# Mutating a minibinder against a bacterial DNA repair methyltransferase

The target was a bacterial methylated-DNA--protein-cysteine methyltransferase.

Target sequence: MSPQSVVQVATTEIGTPIGAMIAAASETHLLLFEFPHRRMIDTQFERVRRALDCELAPGDSPVFAMLRAQLDEYFAGRRREFTVPLHTPGTPFQMRVWAELQRIPCGTTTTYARVAEAIGQPNAVRAVARANGDNRIAIIIPCHRVIGSNGELVGYGGGLSRKRKLLDLEGRAEALSLFADGPTAARIGL

Starting minibinder sequence: MSNFKIILEKDGKEYEVEVVEREEDALVLEVDLDGKEFTFDVGIDEDLEPPIFYPFVIAEEIKNEEENEKVKDFIDDFYDELVALAKEYLEENQ

Structure prediction before any mutation:
Amino acid sequence: MSPQSVVQVATTEIGTPIGAMIAAASETHLLLFEFPHRRMIDTQFERVRRALDCELAPGDSPVFAMLRAQLDEYFAGRRREFTVPLHTPGTPFQMRVWAELQRIPCGTTTTYARVAEAIGQPNAVRAVARANGDNRIAIIIPCHRVIGSNGELVGYGGGLSRKRKLLDLEGRAEALSLFADGPTAARIGL
Amino acid sequence: MSNFKIILEKDGKEYEVEVVEREEDALVLEVDLDGKEFTFDVGIDEDLEPPIFYPFVIAEEIKNEEENEKVKDFIDDFYDELVALAKEYLEENQ
């Protein structure tokens, strides 16, 4: 058996306009960013611990400073994309779904069926919904942008109120971006 | 695939939970909460040893905050029991 050094993962709480969230990071990558659900958060910690053979403890990381700054910009409507480095190992199917979620532009939505089509598995709609709900990195991997086929909001681990708030914020940010980039914004004093 | 149903109890109230489908990476469960049937999943992460089992909300029937919270609260209340159910189901149907 080879000797191993134990990887250290810092955890912290990050306040946001939609509530406190729990983050976990190495020195270089964000591993978890999630709402503090009672038992589910313990499961997420266990996944990180076992996937990385690491120890988790309250502490700091340079990733948290980056995350806080980008979240501040996002909630202010000034940021539409995140550049925080992510490390989210999962099954090949999960990773295909999460990669596809990251392609959904801020201010837009898609459906579970369209995600299934995009990853080449159109018959896997419920499995896509499951992978979407099992997202390790809320907001940054934008699982909240996936809605029902008729435009309905459907279940969300952070609650439908939070899902609605995120979508409303992103819609407002999209409108401001169009005004800022065009002659209309100049003419109406924006 | 055999029917698999259990009774869960808390504070004198009973809940009937049924495994209604096995998928590659999950069990699909159903429960009656106050006269309405809800579905949810117990996900199975078999890439780890031992596997991790995680019940969570996926129900497409949830259209409002109250129902979303009701299913989440049920899962929180019976989290360990739902995990144990999934483990038992796999042992008996493997």

All structures and binding effects described here were predicted by computer, not measured in a laboratory.

## Trial 1: Y54→W

Y54→W, when placed in the starting design, shifted predicted binding unfavorably. On the binder's fifth strand, Y54 had rested against target R47 and D134 and hydrogen-bonded to D134. Tryptophan is bulkier and lacks the hydroxyl, so it may have fitted poorly, but the variant could not be placed reliably enough to tell. The starting sequence remained the working design.

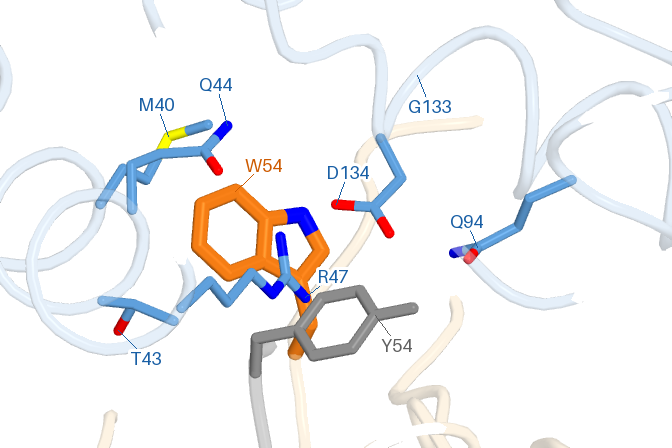
Y54→W, with the old side chain in gray, the new one in orange, and target residues including R47 and D134 in blue. Throughout, dashed lines are the polar contacts of just the one model drawn; the text goes by what most predictions agree on, which may be fewer bonds.

## Trial 2: F56→Y

With F56→Y, recognition of the target was predicted to continue essentially unaltered. F56, also on the binder's fifth strand, had touched target M40, R130 and G133. Tyrosine kept the last two, while binder E60 and K63 picked up contacts with target V154. These changes apparently offered no net advantage, and F56 stayed.

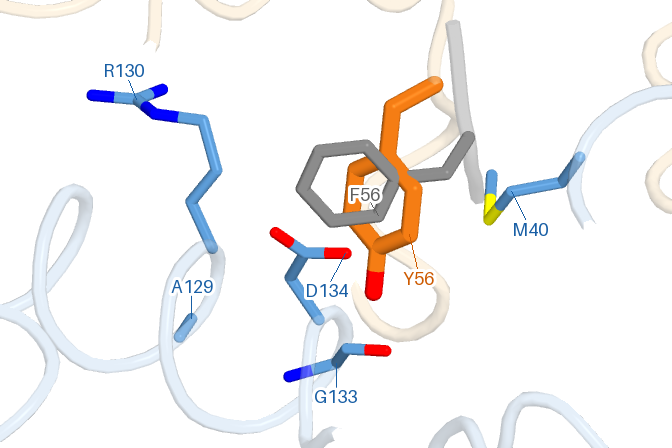
F56→Y beside target M40, R130 and G133.

## Trial 3: L48→K

For L48→K, the computed verdict was strongly destabilizing for binding. The binder's loop residue L48 had leaned on target R50, and the lysine variant had no dependable bound arrangement. A positive charge near target R47 and R50 could plausibly have been repelled, though there were no reliable new contacts to confirm it. The mutation was dropped.

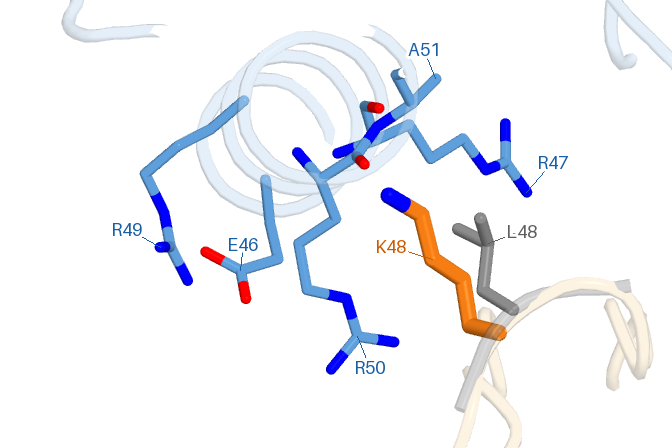
L48→K laid onto the earlier design's pose, near target R47, R49 and R50.

## Trial 4: I58→L

In silico, the I58→L variant's affinity was on par with that of the working design. From this binder loop position, both side chains touched target R126, A129 and R130. The two are equally sized hydrocarbons, and moving the branch point seemed to matter little. I58 was retained.

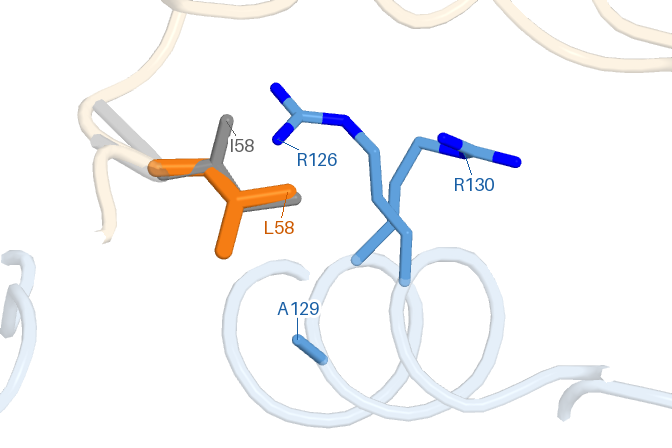
I58→L beside target R126, A129 and R130.

## Trial 5: F56→M

The predicted effect of F56→M was stronger binding. Methionine preserved this strand position's contacts with target R130 and G133 but gave up M40. Elsewhere, binder I58 lost touch with target A129, and binder K63 lost its salt bridge to target E152.

These losses did not explain the gain. A flexible side chain may have settled against this surface more easily than the rigid ring of either phenylalanine or tyrosine. M56 entered the working design.

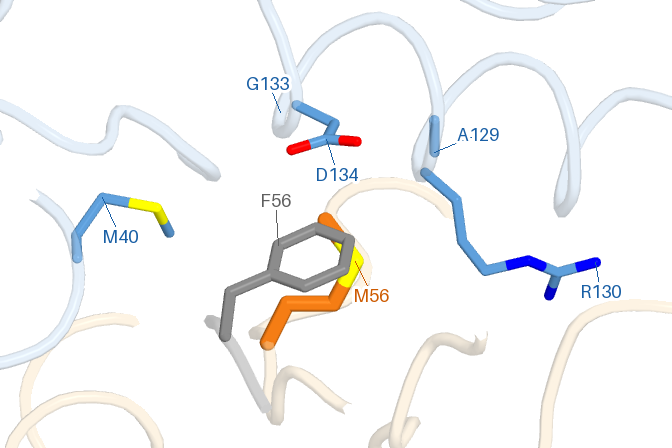
F56→M among target M40, R130, G133 and D134.

## Trial 6: I58→N

Placed in the working design, I58→N shifted modelled binding favorably. The loop isoleucine had lain against target R126 and R130, whereas asparagine hydrogen-bonded to the backbone of R126. That same target arginine gained a salt bridge with binder E23 and a contact with binder E60, while losing one with binder V28.

An amide can make a directed bond that neither isoleucine nor leucine offers, which probably helped seat the loop. N58 was carried forward alongside M56.

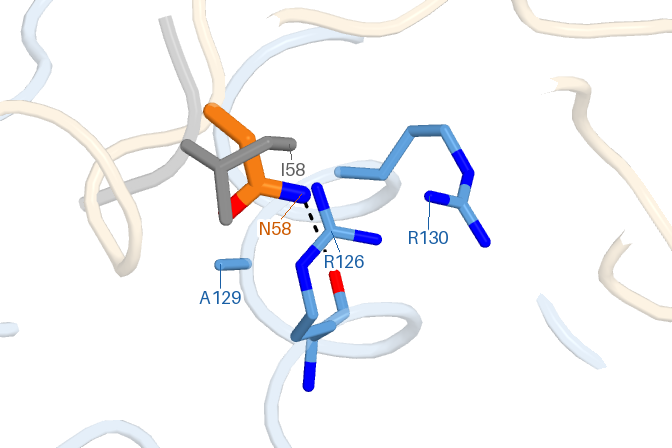
I58→N next to target R126, A129 and R130.

## Trial 7: Y79→Q

Once Y79→Q was made, predicted recognition of the target deteriorated sharply. On the binder's helix, Y79 had pressed against target R39 and hydrogen-bonded to T43. Glutamine only grazed target R39, M40 and T43, and neighboring binder D80 lost its salt bridge to R39.

Although glutamine can form hydrogen bonds, it apparently could not replace the ring's reach and broad face. The working design kept Y79.

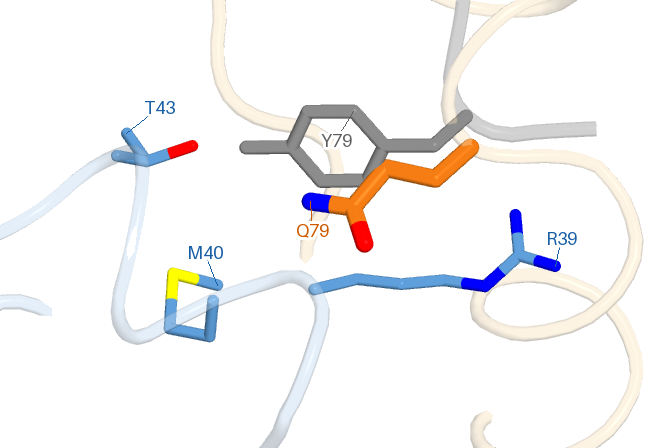
Y79→Q facing target R39, M40 and T43.

## Trial 8: E65→Q

The computed verdict on E65→Q was neutral for binding. In the working design, this helix glutamate touched target L160 and formed a salt bridge with R164. Glutamine kept only the L160 contact, while binder E60 gained one with target A129. The salt bridge therefore seemed to contribute little overall, and the mutation was not adopted.

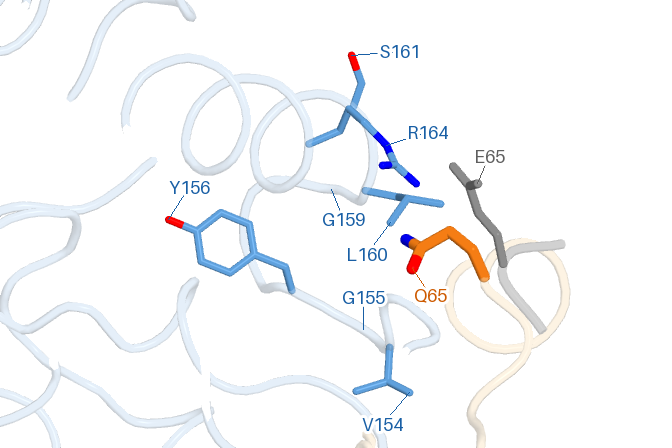
E65→Q near target L160, S161 and R164.

## Trial 9: E60→M

In silico, the E60→M variant's affinity improved over the working design. The loop glutamate had contacted target V125 and R126, and methionine extended that footprint to Y112 and A129. Binder V28 and N58 also closed against target R126, while binder E65 traded its salt bridge with target R164 for a hydrogen bond to the backbone of target L160.

The target's tyrosine ring, valine and alanine formed a largely nonpolar patch, which likely suited methionine better than a carboxylate that is costly to pull from water. M60 joined the working design.

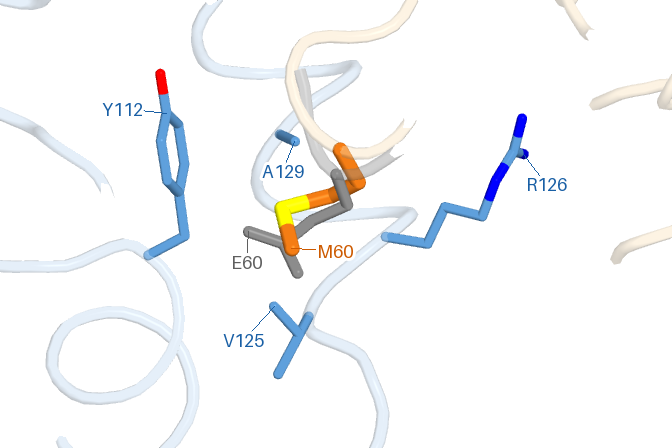
E60→M among target Y112, V125, R126 and A129.

## Trial 10: I52→L

The expected effect of I52→L was binding that was neither stronger nor weaker. On the binder's fifth strand, I52 had touched target E46, R47 and R50, and leucine kept E46 and R47. A similar hydrocarbon seemed adequate even without the R50 contact, but it brought no benefit, so I52 stayed.

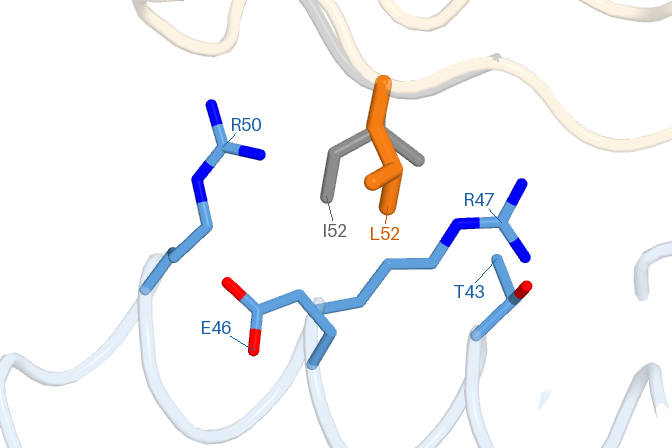
I52→L alongside target E46, R47 and R50.

## Trial 11: F40→Y

F40→Y, when introduced into the working design, shifted predicted binding very unfavorably. F40, on the binder's fourth strand, had only brushed target R126, and tyrosine made no lasting target contact. Elsewhere, hydrogen bonds appeared between binder Y54 and target D134 and between the backbones of binder A59 and target G155, while binder D76 lost contact with target R39.

These contacts did not account for so large a decline. The added hydroxyl may have disturbed the binder's own packing. The mutation was discarded.

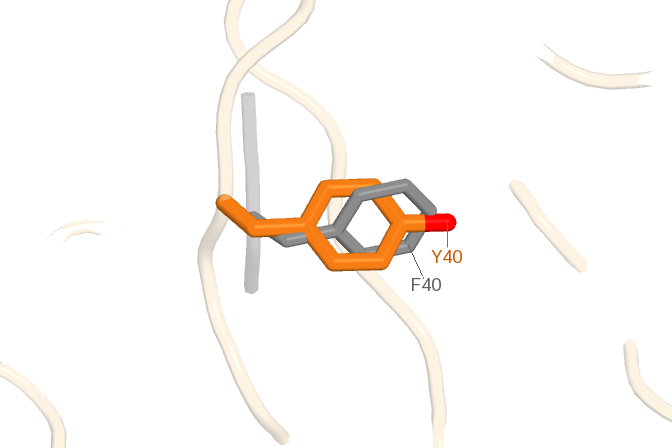
F40→Y, with no target residue close enough to be drawn.

## Trial 12: D41→N

With D41→N, recognition of the target was predicted to deteriorate greatly. From the binder's fourth strand, D41 had formed salt bridges with target R126 and R130. Asparagine still lay against R130 but made neither bridge, and binder V28 and N58 lost their packing against R126.

New polar contacts elsewhere, including hydrogen bonds from binder Y54 to target R47 and D134, did not compensate. Because asparagine nearly matches aspartate in shape, the lost charge was the likely cause. D41 was kept.

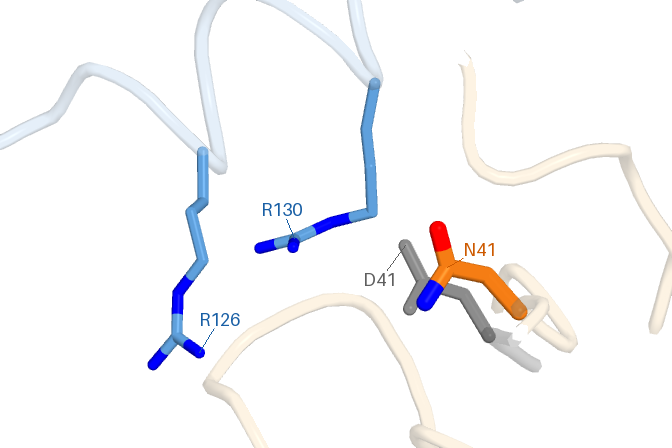
D41→N opposite target R126 and R130.

## Trial 13: E23→K

The modelled verdict on E23→K was severely destabilizing for binding. E23, on the binder's second strand, had also paired with target R126 and R130, whereas lysine scarcely reached R126. Reversing the charge removed those salt bridges and presumably added repulsion, which a new contact between binder N68 and target L160 did not offset. E23 remained.

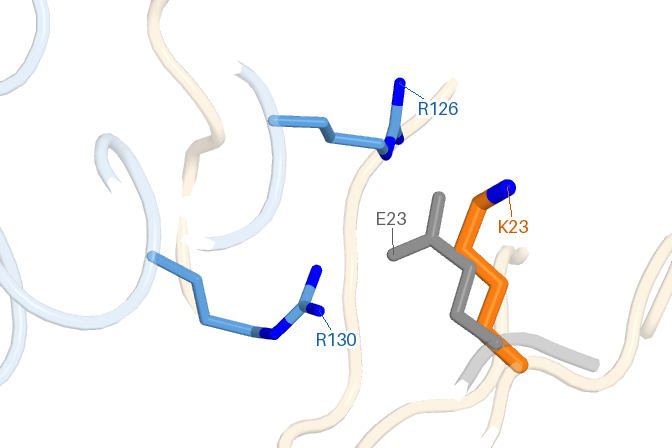
E23→K near target R126 and R130.

## Trial 14: L48→F

The L48→F variant's computed affinity roughly matched that of the working design. Where the loop leucine had touched only target R50, phenylalanine also reached R47 and A51. Binder D45 was no longer close to the like-charged target D134, but binder V28 lost contact with target R126 and binder E65 lost its hydrogen bond to target L160.

Gains and losses may have cancelled. Taken with the lysine variant, this suggested that the position tolerated nonpolar bulk far better than positive charge. L48 stayed.

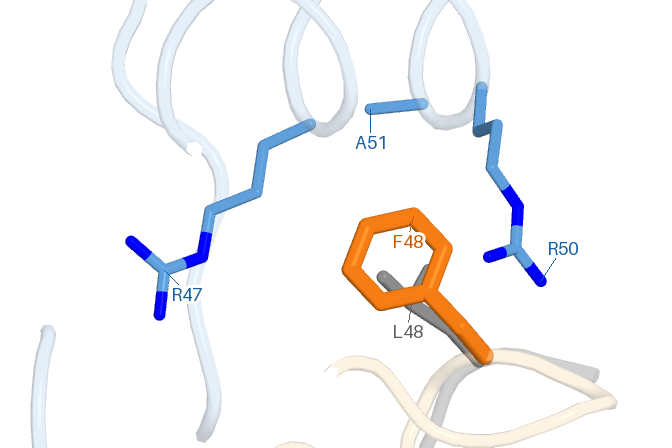
L48→F beside target R47, R50 and A51.

## Trial 15: D76→W

The predicted effect of D76→W was much weaker binding. On the binder's helix, D76 had nestled against target R38 and R39, with a backbone hydrogen bond to R38. Tryptophan contacted target H37 and R39 instead. Hydrogen bonds from binder E49 to target R50 and from binder E65 to target L160 also vanished, as did binder Y54's contact with target M40.

Such scattered losses suggested that the large ring had nudged the whole binder, whereas a small acid suited the target's arginines. The mutation was rejected.

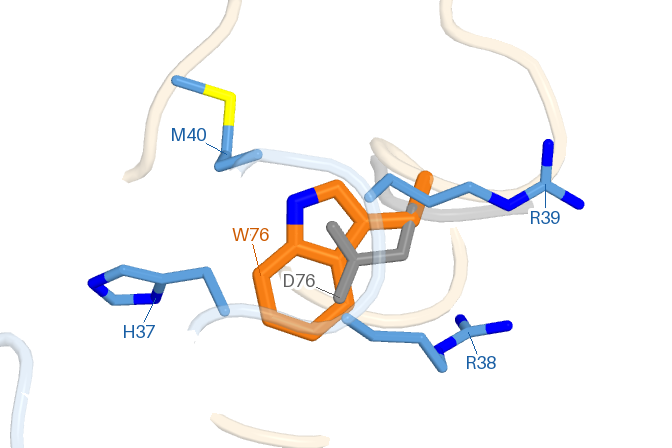
D76→W facing target H37, R38 and R39.

## Trial 16: E65→Q

E65→Q, placed in a working design that now carried M60, left predicted binding about where it was. This time the helix glutamate began with both packing against target L160 and a hydrogen bond to its backbone, and glutamine kept only the packing. In both settings, the glutamate's polar contact appeared dispensable. The working design was unchanged.

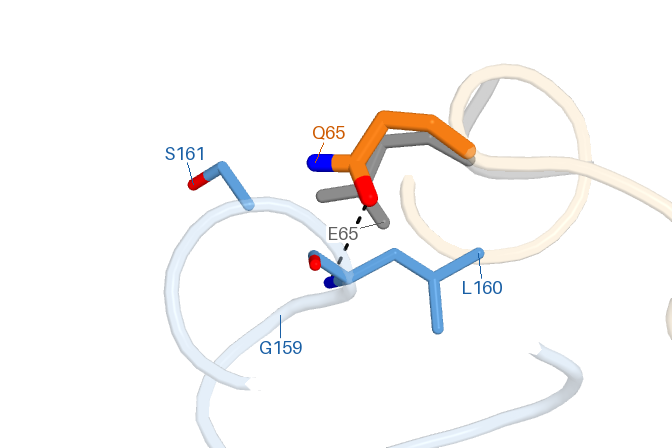
E65→Q next to target G159, L160 and S161.

## Trial 17: P50→D

Once P50→D was made, modelled recognition of the target deteriorated markedly. The binder's loop proline had rested against target R50 and made a backbone hydrogen bond to it. Aspartate kept that bond and replaced the packing with a salt bridge. Binder Y54 gained a hydrogen bond to target D134, but binder E49 and E65 lost theirs to target R50 and L160, respectively.

Proline restricts the backbone, so its hold on the loop's shape may have been worth more than a new charge pair. P50 was retained.

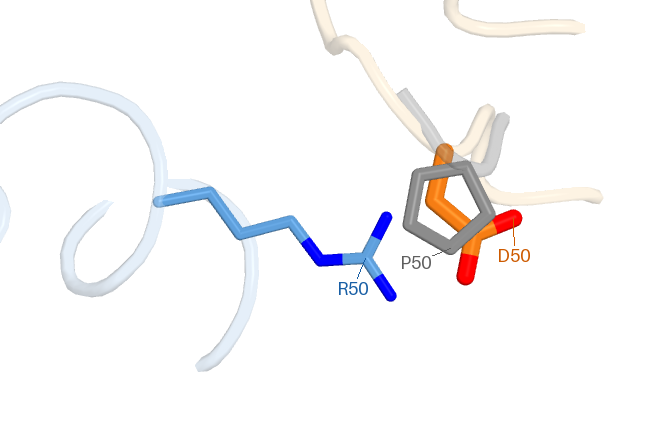
P50→D beside target R50.

## The resulting design

The best design was the one from trial 9, combining F56→M, I58→N and E60→M. It was predicted to bind far better than the starting design, and its interface was modelled with confidence.

Final sequence: MSNFKIILEKDGKEYEVEVVEREEDALVLEVDLDGKEFTFDVGIDEDLEPPIFYPMVNAMEIKNEEENEKVKDFIDDFYDELVALAKEYLEENQ

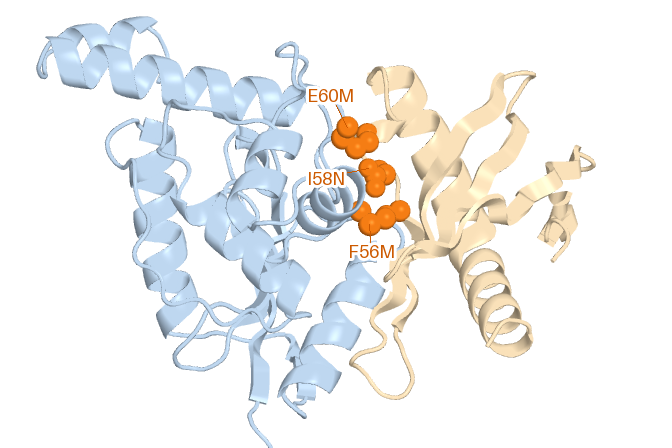
The whole final complex, with the target in pale blue, the binder in pale orange, and side chains that differ from the start as orange spheres.

## What this target wants from a binder

The predictions favored acidic binder residues at positions 23 and 41, paired with target R126 and R130. Nearby, they preferred a flexible methionine at 56, an asparagine at 58 that bonded to the target's backbone, and a methionine at 60 covering target Y112, V125 and A129.

Along target R38 to T43, they favored a small acid at binder position 76 and tyrosine at 79. Around target R47 and R50, they favored keeping binder Y54 and P50, with nonpolar side chains at 48 and 52, where exact shape mattered less. Binder position 65 accepted either glutamate or glutamine.

The predictions argued against placing lysine opposite the target's arginines, neutralizing binder D41, introducing tryptophan at 54 or 76, and replacing the ring at 79 with glutamine. They also disfavored the mutations tried at binder F40 and P50, residues that may have supported the binder's own shape.